# Reviewing a nanobody against the ArcR helix-turn-helix domain

The target is the Crp-type helix-turn-helix domain of ArcR, a transcriptional regulator from Staphylococcus aureus. The site lies mostly on its strands and adjoining loops, where a hydrophobic patch is bordered by charged residues.

Target sequence: KFAKDRIIKLICHLCQTVGYDQDEFYEIKQFLTIQLMSDMAGISRETAGHIIHELKDEKLVVKDHKNWLVSKHL

The starting binder is a 122-residue nanobody: EVQLVESGGGVVQPGGSLRLSCAASGFTSRRNKMYWYRQAAGIERELIASITGDGSAEYVDSVKGRFTISRDNSENTMYLQMNSLRAEDTGLYYCARFGLAPSNSRGIEEYWGQGTLVTVSS

Structure prediction before any mutation:
Amino acid sequence: KFAKDRIIKLICHLCQTVGYDQDEFYEIKQFLTIQLMSDMAGISRETAGHIIHELKDEKLVVKDHKNWLVSKHL
Amino acid sequence: EVQLVESGGGVVQPGGSLRLSCAASGFTSRRNKMYWYRQAAGIERELIASITGDGSAEYVDSVKGRFTISRDNSENTMYLQMNSLRAEDTGLYYCARFGLAPSNSRGIEEYWGQGTLVTVSS
Repeated sequence: KFAKDRIIKLICHLCQTVGYDQDEFYEIKQFLTIQLMSDMAGISRETAGHIIHELKDEKLVVKDHKNWLVSKHL
Repeated sequence: EVQLVESGGGVVQPGGSLRLSCAASGFTSRRNKMYWYRQAAGIERELIASITGDGSAEYVDSVKGRFTISRDNSENTMYLQMNSLRAEDTGLYYCARFGLAPSNSRGIEEYWGQGTLVTVSS
């Protein structure tokens, strides 16, 4: 719960700072790994991975080749 | 209800040109990023070009300088101008896009056309 809020805030921050607006979603073109997200959010890699998996299952984030797509409804 | 339809494929000689079209219908946004992929026999589909709603284009190295992607948002159509065609360009060409389905306003879905066949042979 607390960790999920941190990951979501991190992803939203990245969308606003380095994301590209693709109308219905943002595209983050940087090489962004689970490890890097966990370090930036201050949570374990295992916890970050679980949260990202949940977001992918909900289709709120998608890994498109080397890019991340993020729903504007995250 | 959402649909992507490719057209313009055919048989051409090496060095020839073709222009592919991808007509989109039923989508809520006409400005989402769109993609061209191709698939040769026995190989996974490969991304060859993409174009943003604003018209910013990206290409893989193997097609740079020979292919030009473009779009007309008022017609909800994407194009691929293919010049200096080579035998290795033979394959089934698909358009694709991500977006939100009309019935699902939260999740990102991937949509594909059925493909249009390009054959480059003498």

Every structure and binding verdict here comes from computation rather than experiment. Each design applies swaps to the template, meaning the best design so far, and is compared with it. Swaps are always in the binder, and numbering runs sequentially along each chain instead of following an antibody scheme.

## The polar rim

The first design is G53D/R106G. In CDR2, G53 grazes target Q22, while R106 in CDR3 rests on target L60 and H73. The pair makes predicted binding no different. G106 keeps a backbone hydrogen bond to target S71, D53 grazes target Y20, and binder E58 loses its salt bridge to target K29. The packing of R106 appears dispensable, though the template stays as it is.

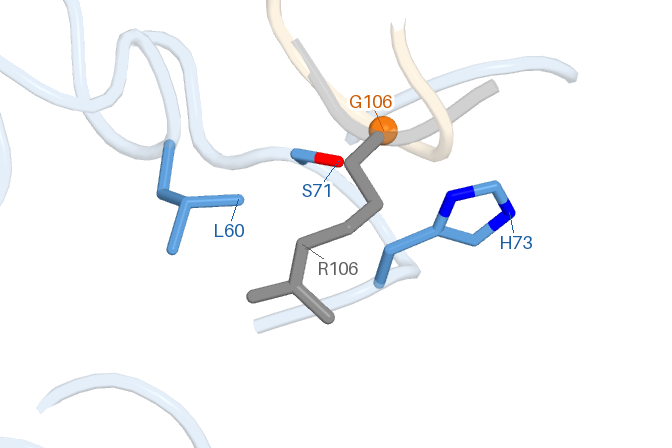
R106G beside target L60, S71 and H73, with the old side chain in gray, the new in orange and target residues in blue. Dashes in these pictures mark polar contacts in a single prediction; the description keeps to bonds found in a majority of the models.

R97P/E109D changes two CDR3 residues that form salt bridges, R97 with target E24 and E109 with target K59. Edited this way, the binder is expected to bind far less strongly. No reliable pose emerges. Proline may distort the base of the loop, and aspartate may fall short of the lysine, but the effects cannot be separated.

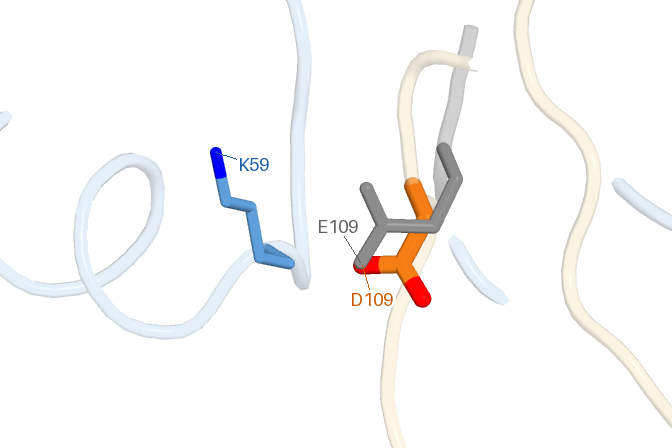
E109D beside target K59.

S29N/Y35N alters CDR1, where S29 hydrogen-bonds to target D23 and Y35 to target D64. The computed verdict is essentially unchanged binding. N29 keeps its hydrogen bond, while N35 hardly reaches D64. Binder K33 gains a salt bridge to D64 and binder R97 loses its bridge to target E24, so gains and losses may cancel.

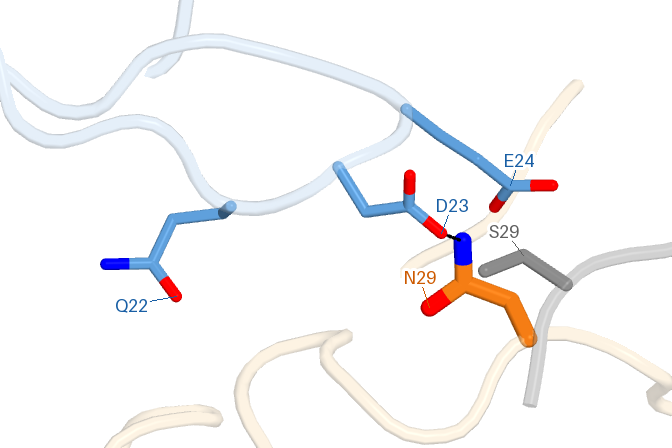
S29N beside target Q22, D23 and E24.

N32E/G53P/R106A replaces a hydrogen-bond partner of target E24, the glycine near target Q22 and the arginine on target L60 and H73. Together the swaps make predicted binding weaker. The binder's placement becomes uncertain. Since losing R106 is tolerated in the first design, likelier causes are repulsion between binder E32 and target E24, or a proline that strains CDR2.

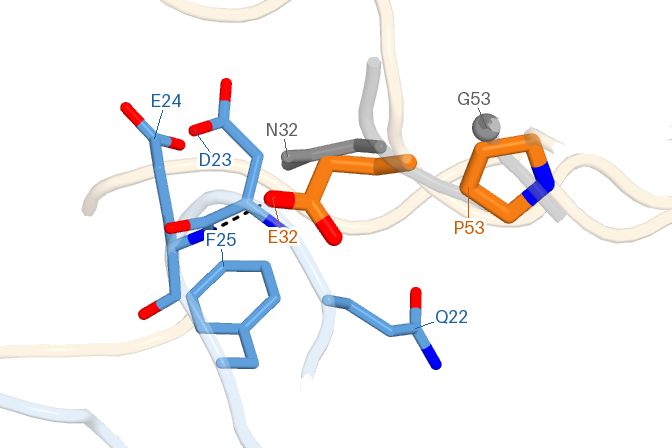
N32E/G53P beside target Q22, D23, E24 and F25.

In R31Y/G107E, the outgoing arginine lies against target D23, and the glycine brushes target E58 and K59. With these swaps, the binder is predicted to bind about as strongly. It adopts a different pose, however, with Y31 against target K4, I8, I51, E54, L55 and E58, and E107 without a lasting contact. The tie therefore says little about either swap at the original site, and neither is kept.

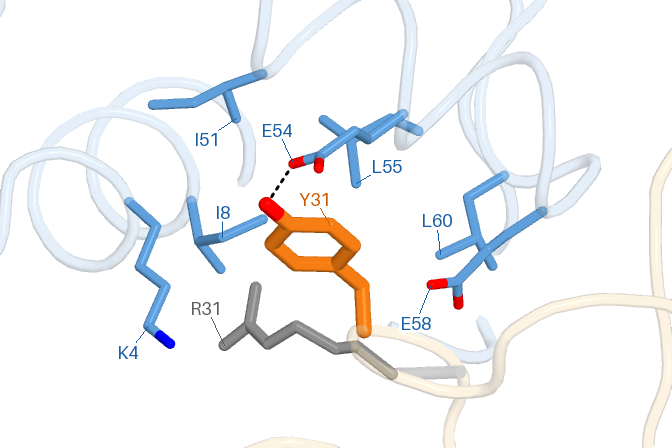
R31Y with the old binder laid onto the new pose, near target K4, I8, I51, E54, L55 and E58.

K33R/E58Q changes two residues near target K29. Binder K33 pairs with target E27 but sits close to the like charge of K29, while binder E58 forms a salt bridge with K29. The verdict is improved predicted binding, and this design becomes the template. R33 keeps the E27 bridge, adds a backbone hydrogen bond to target Q22 and no longer crowds K29. Q58 has no steady partner, and binder R106 gains a hydrogen bond to the backbone of target H73. Relief of charge repulsion is a plausible reason.

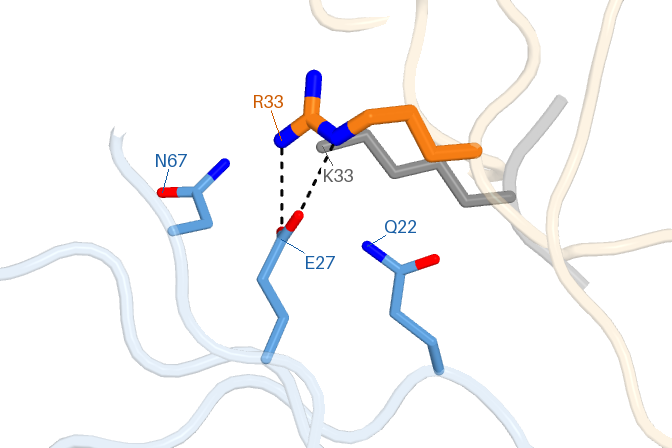
K33R beside target Q22, E27 and N67.

R33Y/L100Q/E109D replaces that arginine, the leucine lying on target E24 and the glutamate paired with target K59. The combination makes modelled binding much weaker. There is no dependable pose to inspect, but tyrosine cannot form the salt bridge to target E27, and the shorter acid at 109 is again a suspect.

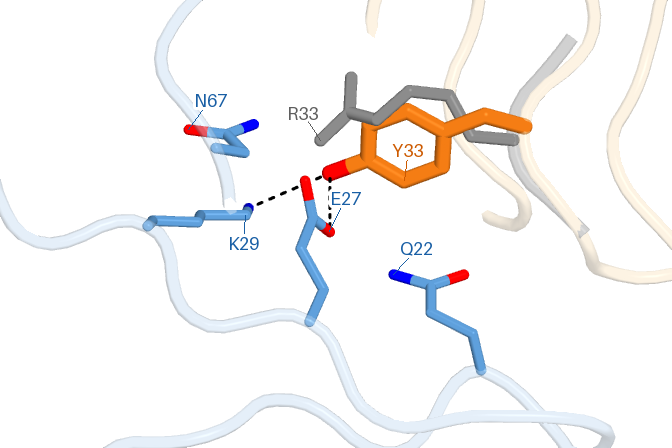
R33Y beside target Q22, E27, K29 and N67.

## The hydrophobic patch and its neighbors

F98I/L100D/I108P reaches the center of the site. Binder F98 and I108 share target F25, V62 and L69, I108 also makes a backbone-to-backbone hydrogen bond with target K59, and L100 touches target E24. So edited, the binder is predicted to bind far less strongly. It finds no convincing pose. Proline lacks a backbone NH, isoleucine covers less surface than phenylalanine, and aspartate brings like charge toward E24, so any of them could contribute.

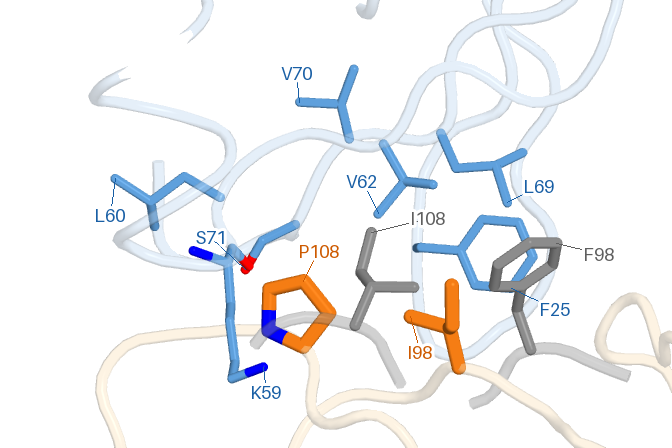
F98I/I108P beside target F25, K59, V62 and L69.

L100E/I108D puts acids in place of the leucine on target E24 and the isoleucine on the patch. The computed verdict is sharply reduced binding. The pose is unresolved, but burying a carboxylate among nonpolar side chains is probably costly, and E100 may repel E24.

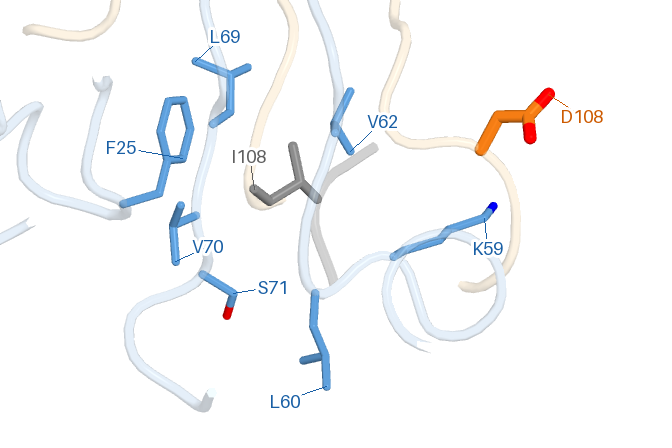
I108D laid onto the earlier design's pose, beside target F25, V62, L69 and V70.

Y35E/R97Q/I108V changes the residues that meet target D64, target E24 and the patch, respectively. These swaps make predicted binding much weaker. No trustworthy contacts can be read. Valine may underfill the patch, but adding an acid and removing a base opposite two target acids could matter as much.

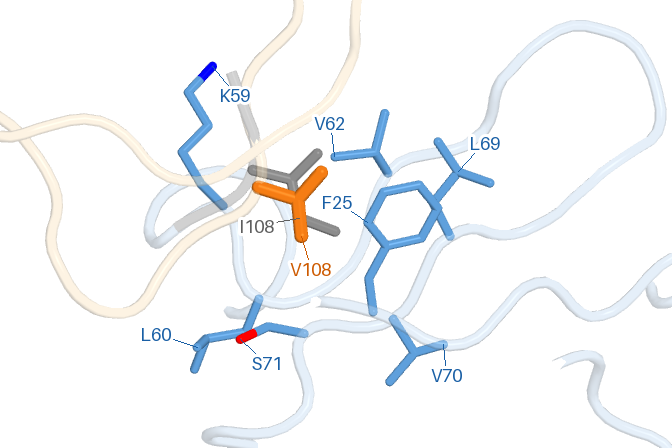
I108V beside target F25, V62, L69 and V70.

R33K/L100Y acts on the arginine bound to target Q22 and E27 and the leucine on target E24. With this pair, the binder is expected to bind less strongly. Y100 adds hydrogen bonds to the backbone of target E24 and K72 and leans on target H73, but binder R106 loses its hydrogen bond to H73. K33 again sits close to target K29, which supports the idea that arginine suits this position better.

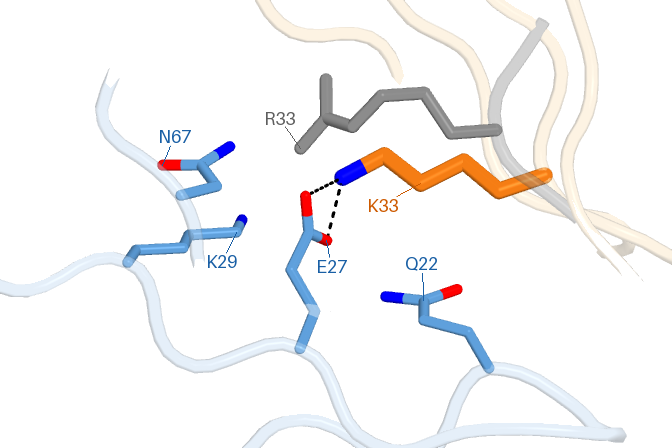
R33K beside target Q22, E27, K29 and N67.

## CDR3 and the flanking loops

R97Y/G107Q replaces the arginine paired with target E24 and the glycine skimming target E58 and K59. The verdict is greatly reduced predicted binding. No clear pose results. Every design that replaces R97 fares badly, yet S29N/Y35N loses its salt bridge without penalty, so the arginine may also support the loop's shape or the overall charge balance.

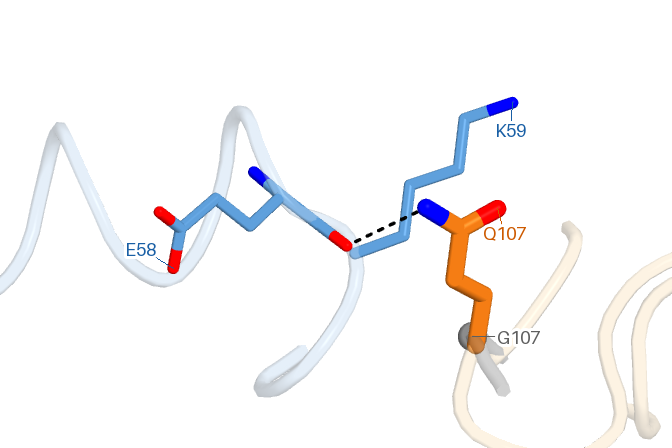
G107Q beside target E58 and K59.

R30N/G107A changes an arginine with no lasting target contact and the same glycine near target E58 and K59. The pair makes predicted binding stronger, and both swaps enter the template. N30 still has no partner and A107 only skims the same residues, so the contacts do not explain the gain. Alanine may stiffen CDR3.

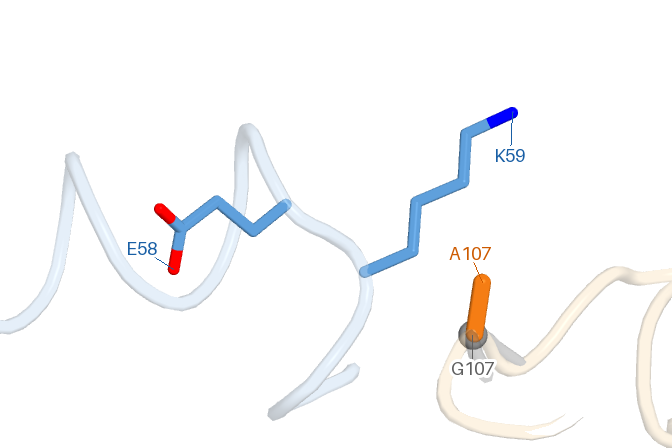
G107A beside target E58 and K59.

In R31T/F98W/S105G, the outgoing R31 has no steady contact in this template, F98 sits on target F25, V62, D64 and L69, and S105 grazes target H73. The edited binder is predicted to bind more strongly and becomes the template. W98 keeps that packing and adds a hydrogen bond to D64, while T31 and G105 only brush target D23 and H73. An indole suits a nonpolar surface edged by an acid, making W98 the likeliest contributor, though it is never tested alone.

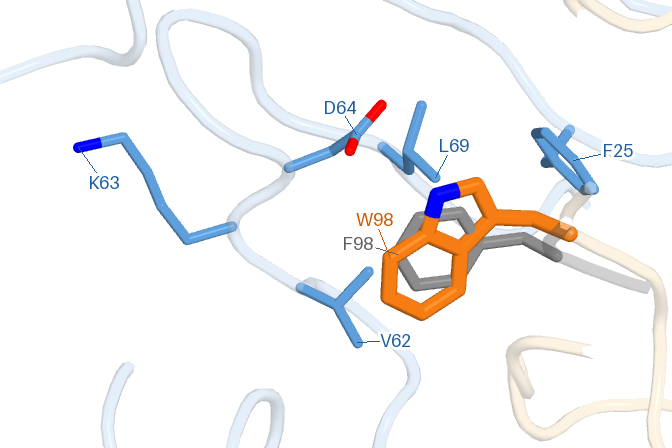
F98W beside target F25, V62, D64 and L69.

Y35N/D54E replaces the tyrosine that lies against and hydrogen-bonds to target D64, along with an aspartate grazing target Y20. The modelled verdict is greatly reduced binding. Neither new residue holds a contact, framework Y37 and L47 stop packing against target H65, and binder R33 now lies near target K29. Y35N is tolerated earlier, perhaps because binder K33 takes over D64 there, although D54E may also account for the difference.

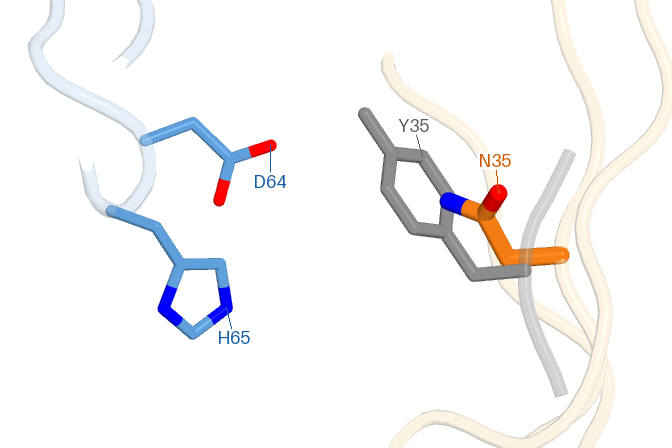
Y35N beside target D64 and H65.

A107W/E109Q changes the alanine lightly touching target E58, K59 and L60 and the glutamate bridged to K59. The swaps make predicted binding far weaker. W107 lies against K59 and hydrogen-bonds to the backbone of target E58, but Q109 has no partner and binder R106 loses its hydrogen bond to target H73. The new contacts apparently cannot repay the lost salt bridge or a disturbance of the loop.

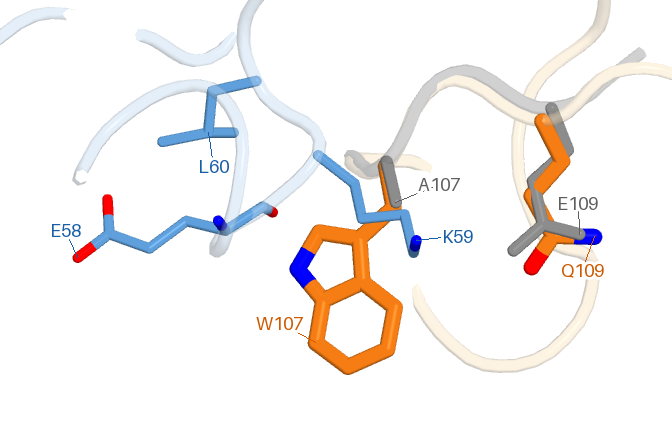
A107W/E109Q beside target E58, K59 and L60.

## The whole interface

The best design carries R30N/R31T/K33R/E58Q/F98W/S105G/G107A. It is predicted to bind far more strongly than the start, with moderate confidence in the modelled interface.

Final sequence: EVQLVESGGGVVQPGGSLRLSCAASGFTSNTNRMYWYRQAAGIERELIASITGDGSAQYVDSVKGRFTISRDNSENTMYLQMNSLRAEDTGLYYCARWGLAPSNGRAIEEYWGQGTLVTVSS

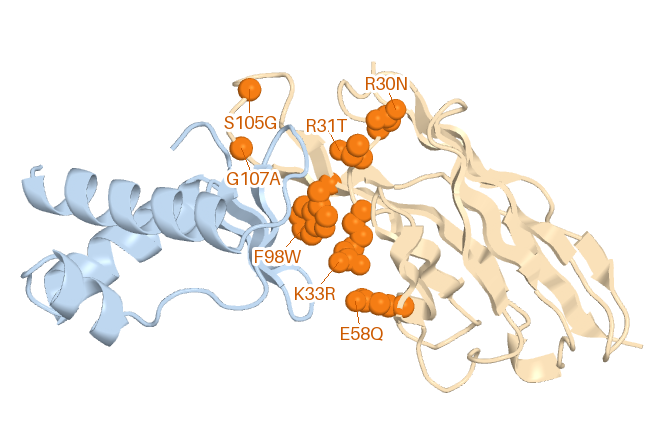
The final complex, with the target in pale blue, the binder in pale orange and side chains that differ from the start as orange spheres.

The predictions favor a binder that covers target F25, V62 and L69 with isoleucine at 108 and a large aromatic at 98, preferably a tryptophan that also bonds to target D64. Around that center they favor complementary charges, with R33 facing target E27, R97 facing target E24 and E109 facing target K59. They also favor keeping Y35 on target D64, leucine at 100 and a small residue at 107, while the side chain at 106 seems less important.

The changes they disfavor are acids at binder positions 32, 35, 100 and 108, prolines in the binding loops, lysine at 33 and a shortened or neutral residue at 109. Every design combines several swaps, so each single-position preference remains an inference.